# Side-chain substitutions in a nanobody designed against a YlxP-like protein

The starting design is a 121-residue nanobody (VHH) modelled against a largely hydrophobic β-sheet surface of a bacterial YlxP-like protein.

Target sequence: MVLGVLTVEYRLHGNDSLKGKRRIANSLKQKVRNTFNVAIAEVETEDSLTMLRLAVVSVSNSHQHLQSRLDKCLAMMEAVCPEEMVYSDIEIFAAD

Starting design: EVQLVESGGRLVRTGGSLRLSCAASGRTSSIRAYGWFRQAPGKEREVVAAILARVDLAWHADFVKGRFTISRDNAKNTVYLQMNSLKPEDTAVYYCAAGVKVGGIHQFAYWGQGTQVTVSS

Co-folded model of the target and the binder:
């Protein structure tokens, strides 16, 4: 059993409102939830108008399957969001 | 070093509700994630739900979505599993586990002794 955490951060060029940020964030979160068996939320950047950090969590019986799921999730997030992704990281926790 | 103690497991009827608790002690600041796992007799252990320790982000297995909810109270170093609409197939020993990073390796290294949940028809 493994738990995986994908973290990404976008720079939101030219955004100056919470409404604009929420539109970008909600669209991306909904697309991720509809495509993958994962949970997703904004983390650490709630007070920023120009940065959006998202955390994605999922679990699988297979390390290889979970790695593949998170890799595909990252690839889709890069492809569907026009904002600049400035950071990404995948952490996987194994259960004995 | 982290110690985990589960509680709240008991016999309940089908359709009933139950809340499990997991009290963490020791070096709790090292915990990156908590998980609830279960194992029925003759079955492999399976993950039920997980929650990040510092971020309010939780994951639930498809077979429990809408019925079970993991949550945590960091002030009490306690993790919960709210179990609603219980079915006989939920009968198992439920384990709490803590995920840590040790020497660059991520693992659920700390486990409680388990609490028995029995759902009668």
């Amino acid at each position: 059993m493994v738990l995986g955490v994908l973290t990404v951060e976008y720079r939101l060029h030219g955004n100056d409102s919470l409404k604009g940020k929420r539109r970008i964030a909600n669209s991306l979160k909904q697309k991720v939830r509809n495509t993958f068996n994962v949970a997703i939320a904004e983390v650490e950047t709630e007070d920023s108008l120009t940065m959006l950090r998202l955390a994605v969590v999922s679990v699988s019986n297979s390390h290889q399957h979970l790695q593949s799921r998170l890799d595909k999730c990252l690839a889709m997030m890069e492809a569907v969001c026009p904002e600049e992704m400035v950071y990404s990281d995948i952490e996987i926790f194994a259960a004995d | 070093e982290v110690q985990l103690v589960e509680s709240g497991g008991r016999l309940v009827r089908t359709g009933g509700s139950l809340r499990l608790s997991c009290a963490a002690s020791g070096r709790t600041s090292s915990i990156r994630a908590y998980g609830w796992f279960r194992q029925a007799p003759g079955k492999e252990r399976e993950v039920v739900a997980a929650i990040l320790a510092r971020v309010d982000l939780a994951w639930h297995a498809d077979f429990v979505k809408g019925r079970f909810t993991i949550s945590r109270d960091n002030a009490k170093n306690t993790v919960y599993l709210q179990m609603n609409s219980l079915k006989p197939e939920d009968t198992a020993v439920y384990y709490c586990a803590a995920g840590v990073k040790v020497g660059g390796i991520h693992q659920f290294a700390y486990w409680g002794q388990g609490t028995q949940v029995t759902v009668s028809s």

Residues are numbered sequentially along each chain, without an antibody numbering scheme. The nanobody's CDR2 lays A50, L52, V55, L57 and W59 across a patch that includes target L3, V5, V43 and V57. Near the target's C-terminus, R32 of CDR1 and H106 and F108 of CDR3 gather around target F93, with R32 also forming a salt bridge to target E91. From the framework, F37 and W111 meet target A95, while V47 meets target M1 and V59.

Every structure described here, like every gain, loss or lack of change, is a computational estimate rather than a measurement. Each trial is compared with the parent sequence, meaning the best design up to that point.

## Trial 1: A50G

A50G in CDR2 scores level with the parent sequence and is not kept. Removing the methyl group leaves little contact with target L3, while binder H106 gains a hydrogen bond to target E91. The methyl appears dispensable here.

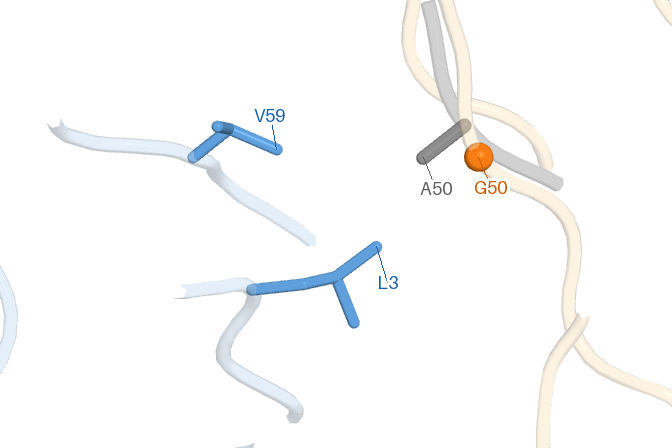
A50G beside target L3 and V59, with the old side chain in gray, the new one in orange and target residues in blue. Here and below, any dashes link polar atoms that lie close in one sampled model; the text counts only contacts that most of the models share.

## Trial 2: H106Y

With H106Y in CDR3, predicted affinity is essentially unchanged. Like histidine, tyrosine lies against target E91 and F93, and it adds a hydrogen bond to target E91 and a backbone hydrogen bond with target A94. These bring no evident advantage, so histidine stays.

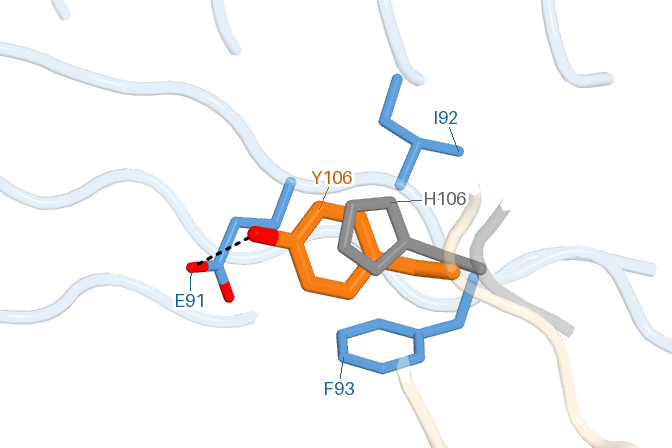
H106Y with target E91, I92 and F93.

## Trial 3: R54K

R54K comes out even in the prediction, and the parent sequence stands. Neither side chain at this CDR2 position makes lasting contact with the target, and both are positively charged, which probably explains the neutral result.

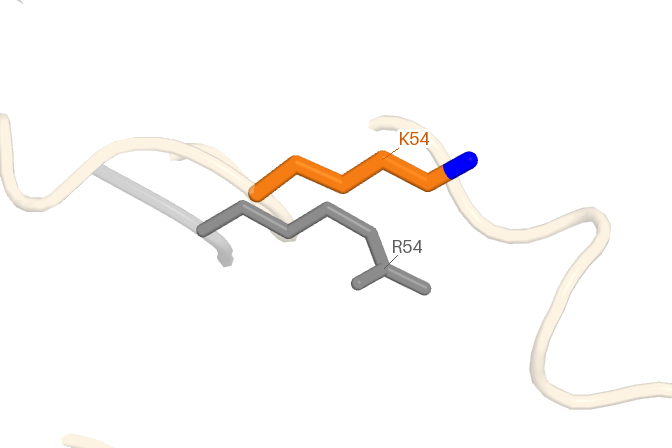
R54K, with no target residue near enough to be drawn.

## Trial 4: W59Y

The CDR2 substitution W59Y scores about the same as the parent sequence and is not adopted. Tryptophan rests on target V57 and V59, whereas the tyrosine variant cannot be placed reliably. The contacts therefore do not explain the tie.

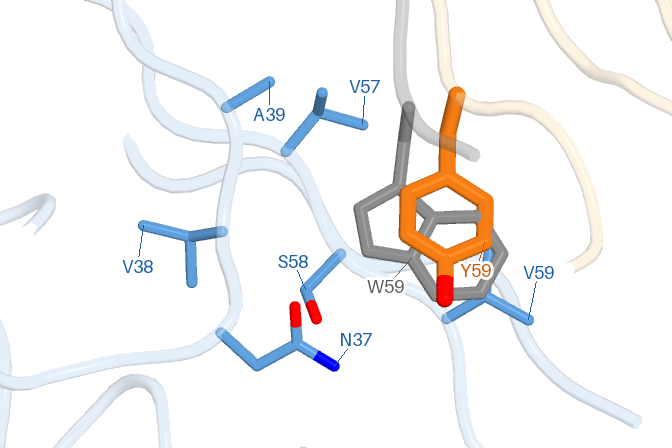
W59Y near target N37, A39, V57 and V59.

## Trial 5: K101I

Predicted affinity increases with K101I in CDR3, and this variant becomes the parent sequence. Lysine has no persistent partner on the target. Isoleucine just grazes target E91 and F93, and binder H106 gains a hydrogen bond to target E91. With so little direct contact, the benefit may come partly from a β-branched residue steadying the loop.

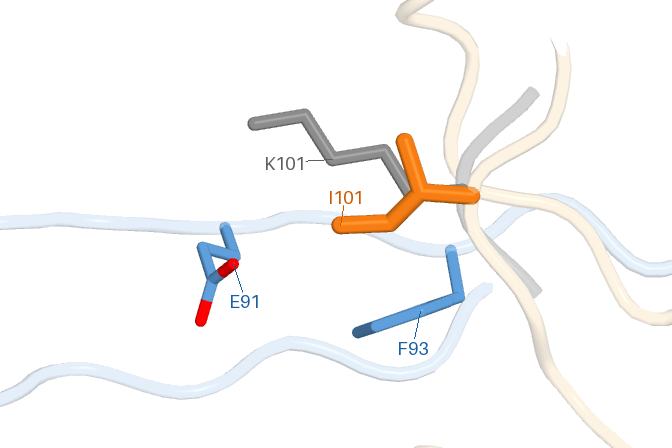
K101I beside target E91 and F93.

## Trial 6: R32L

R32L in CDR1 scores below the parent sequence and is discarded. Arginine pairs its charge with target E91 and leans on the ring of target F93. Leucine, for which the model gives no dependable arrangement, is shorter and uncharged, so the loss could reflect reach, charge or both.

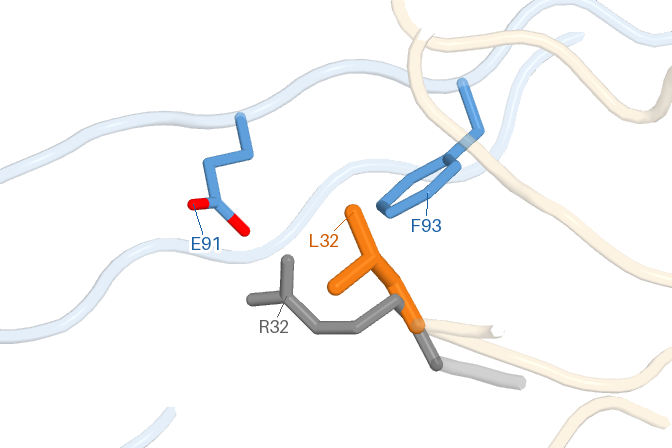
R32L with target E91 and F93.

## Trial 7: L52W

L52W comes out behind in the prediction, so leucine remains at this CDR2 position. It sits against target V5 and V57, an aliphatic side chain on an aliphatic surface. The placement of the tryptophan variant is uncertain, but its large, rigid indole may not fit the same space.

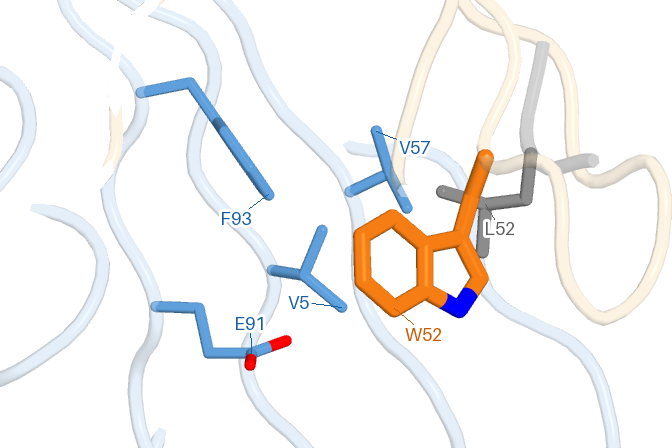
L52W among target V5, V57, E91 and F93.

## Trial 8: H106Y

When H106Y is made in the parent sequence carrying I101, predicted affinity decreases, and histidine is retained. Here histidine already hydrogen-bonds to target E91 and the backbone of target A94, and touches target I92 and F93. The tyrosine variant has no reliable geometry. Since this substitution is neutral in trial 2, I101 may leave the loop less able to accommodate a larger ring.

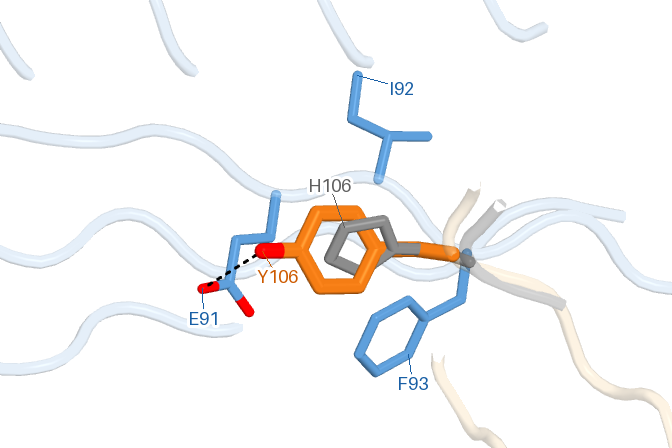
H106Y beside target E91, I92 and F93.

## Trial 9: L57Y

L57Y in CDR2 scores far below the parent sequence and is dropped. Leucine nestles among target A39, I40, A55 and V57. The model cannot settle on a position for the tyrosine variant, possibly because a long, flat ring is too bulky for this closely fitted site.

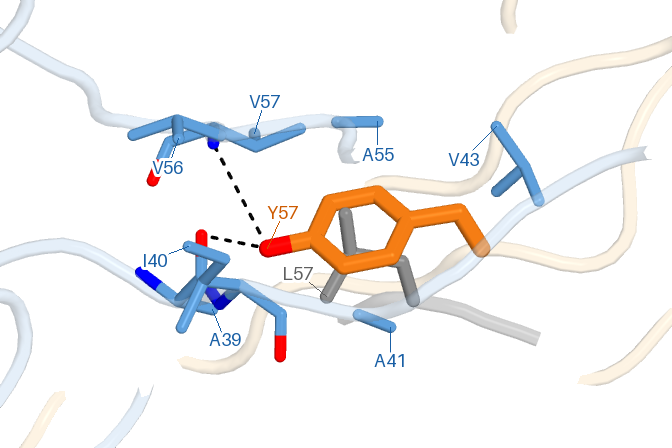
L57Y with target A39, I40, A41, A55 and V57.

## Trial 10: R32D

Reversing a charge with R32D decreases predicted affinity, and arginine stays. Aspartate cannot reproduce the salt bridge to target E91 and offers little surface to target F93. Repulsion from the target glutamate is plausible, although the variant's structure is too uncertain to show it, and uncharged leucine also loses ground here.

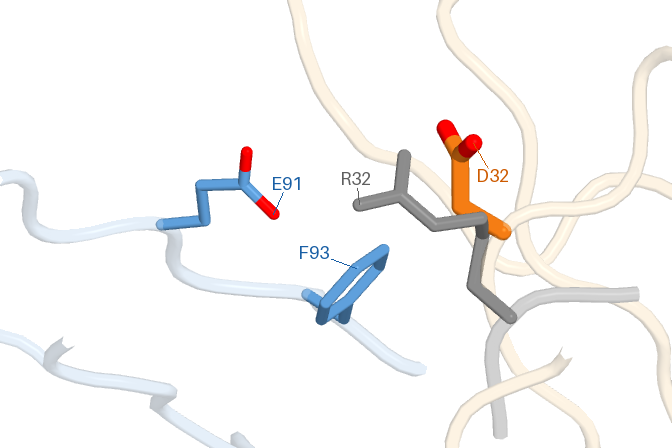
R32D near target E91 and F93.

## Trial 11: G99A

G99A in CDR3 comes out far ahead in the prediction and joins K101I in the parent sequence. Glycine scarcely reaches target F93, whereas the alanine methyl rests against the ring, and binder I101 now settles onto it too. Alanine probably fills a small hydrophobic gap and may also restrict the flexibility that glycine allows.

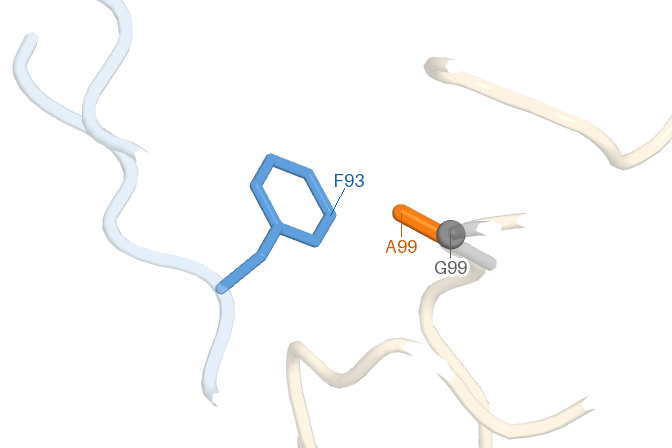
G99A beside target F93.

## Trial 12: F108M

F108M in CDR3 leaves predicted affinity about where it is and is not carried forward. Methionine keeps the contacts with target L3 and A95 and the backbone hydrogen bond with target A94, but loses target F93. Elsewhere, binder A33 reaches target L3 and binder W59 hydrogen-bonds to target N37, while binder F37 and L52 lose target A95 and V5, respectively. These shifts may offset one another.

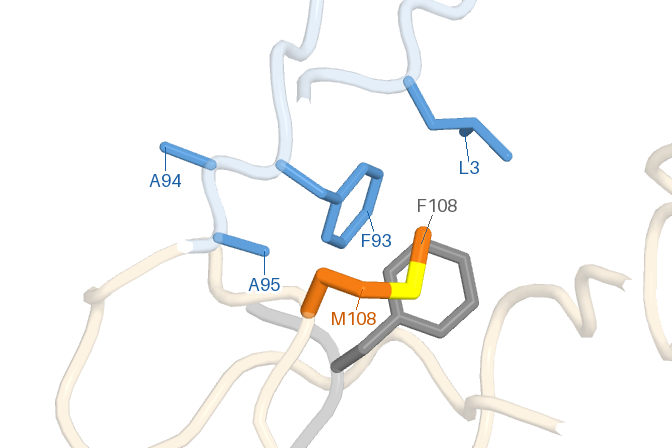
F108M with target L3, F93, A94 and A95.

## Trial 13: A33V

A33V in CDR1 scores far above the parent sequence and is carried forward with G99A and K101I. Alanine makes no consistent contact, but valine reaches both target L3 and F93, so its branched side chain likely fills a nonpolar space between them. Binder V55 and W59 also pick up target E44 and A39, respectively, while binder V47 loses target V59.

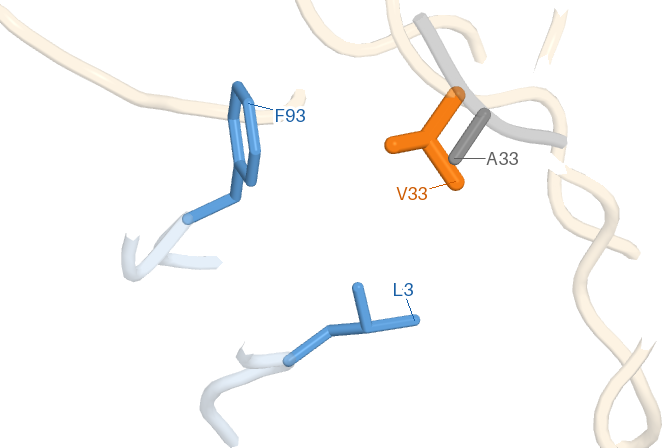
A33V beside target L3 and F93.

## Trial 14: F108M

In the parent sequence carrying V33, F108M comes out far behind in the prediction, and phenylalanine is kept. Methionine again holds target L3, A94 and A95 but gives up target F93. This time binder I101 also leaves that ring, binder V55 loses target E44, and binder R45 loses a hydrogen bond to the backbone of target D96. The contrast with trial 12 suggests that the more tightly filled interface depends more on the shape of phenylalanine.

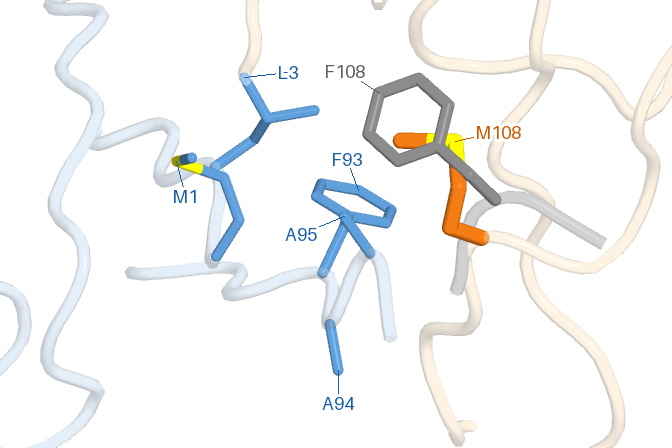
F108M among target M1, L3, F93, A94 and A95.

## Trial 15: A99W

Predicted affinity decreases sharply with A99W, which is rejected. Alanine fits against target F93, while the tryptophan variant yields no trustworthy placement. Together with the glycine result, this implies a space that rewards a methyl group but cannot hold an indole.

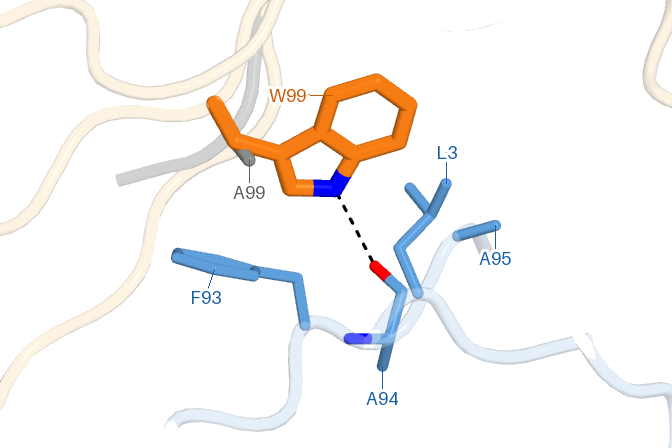
A99W near target L3, F93, A94 and A95.

## Trial 16: R32K

R32K scores on a par with the parent sequence, which keeps arginine. Lysine preserves the contact with target F93 but not the salt bridge to target E91, so that pairing seems inessential here. Given the losses with leucine and aspartate in an earlier parent sequence, a long, positively charged side chain may be what matters.

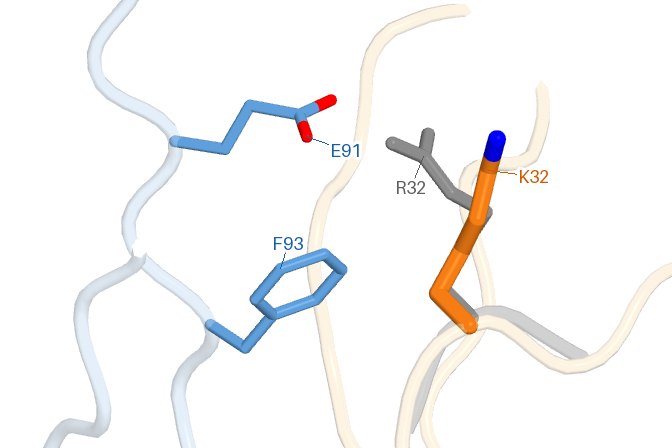
R32K with target E91 and F93.

## Trial 17: L57Q

L57Q comes out neither ahead nor behind in the prediction, and leucine stays. Leucine now covers target A39 to A41 and A55 to V57. Glutamine lies against only target A55 and V57 but hydrogen-bonds to the backbone of target A39 and A55, while binder W59 loses target A39. The polar bonds may compensate for reduced packing, suggesting that tyrosine's difficulty is size or shape more than polarity.

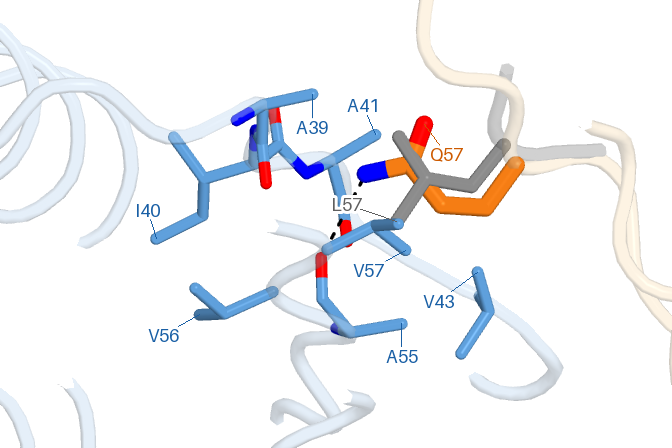
L57Q among target A39, I40, A41, A55, V56 and V57.

## Trial 18: I101K

The reversion I101K scores below the parent sequence, so isoleucine is retained. Lysine now forms a salt bridge with target E91 but gives up the contact with target F93. Binder R45 also loses its hydrogen bond to target D96, and binder W59 its contact with target A39. In agreement with trial 5, a hydrophobic residue seems to suit this position better than a charged one.

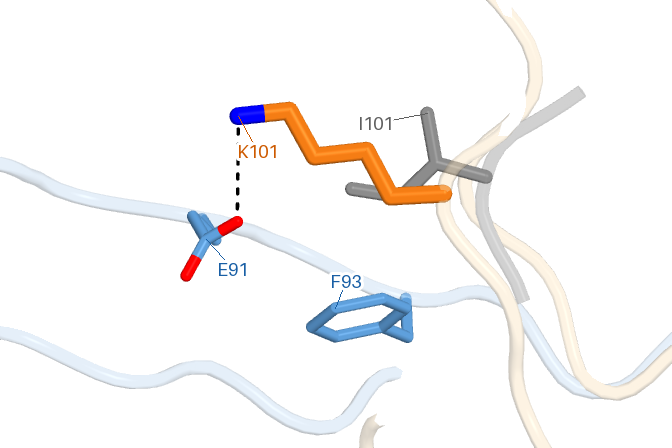
I101K beside target E91 and F93.

## The design carrying A33V, G99A and K101I

The best design overall combines A33V, G99A and K101I. It scores far above the starting design, and its interface is predicted with confidence.

Final design: EVQLVESGGRLVRTGGSLRLSCAASGRTSSIRVYGWFRQAPGKEREVVAAILARVDLAWHADFVKGRFTISRDNAKNTVYLQMNSLKPEDTAVYYCAAAVIVGGIHQFAYWGQGTQVTVSS

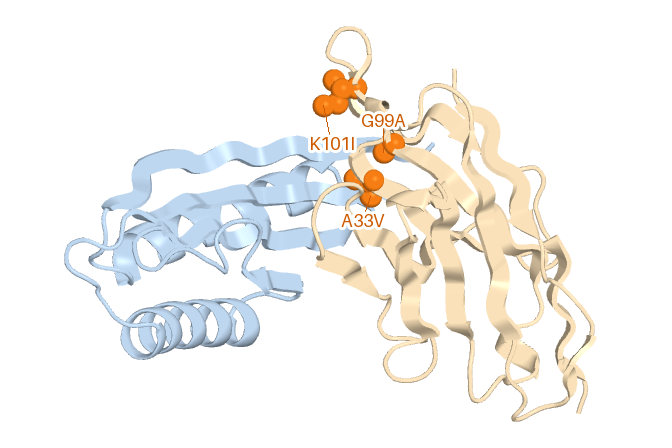
The whole final complex, with the target in pale blue, the binder in pale orange and the side chains that differ from the start as orange spheres.

The predictions chiefly favor close hydrophobic packing around target F93 and L3. The binder supplies this with a branched valine at 33, a small alanine at 99, an isoleucine at 101 and an aromatic phenylalanine at 108, whose ring matters once V33 is present. Binder H106 and F108 also make backbone hydrogen bonds with target A94. Beside target E91, the predictions prefer a long, positive side chain at binder position 32, either arginine or lysine.

Across the rest of the sheet, medium-sized binder side chains are favored: leucine at 52, and leucine or a backbone-bonding glutamine at 57. Binder V55 and W59 extend this patch, and framework residues F37, R45, V47 and W111 meet the target's chain ends. Binder positions 50, 54 and 59 tolerate the conservative substitutions tried.

The predictions disfavor bulky aromatics at binder positions 52, 57 and 99, glycine at 99, leucine or aspartate at 32, and lysine at 101, even when it forms a salt bridge. Tyrosine at 106 and methionine at 108 are also best avoided once the neighboring positions around target F93 are filled.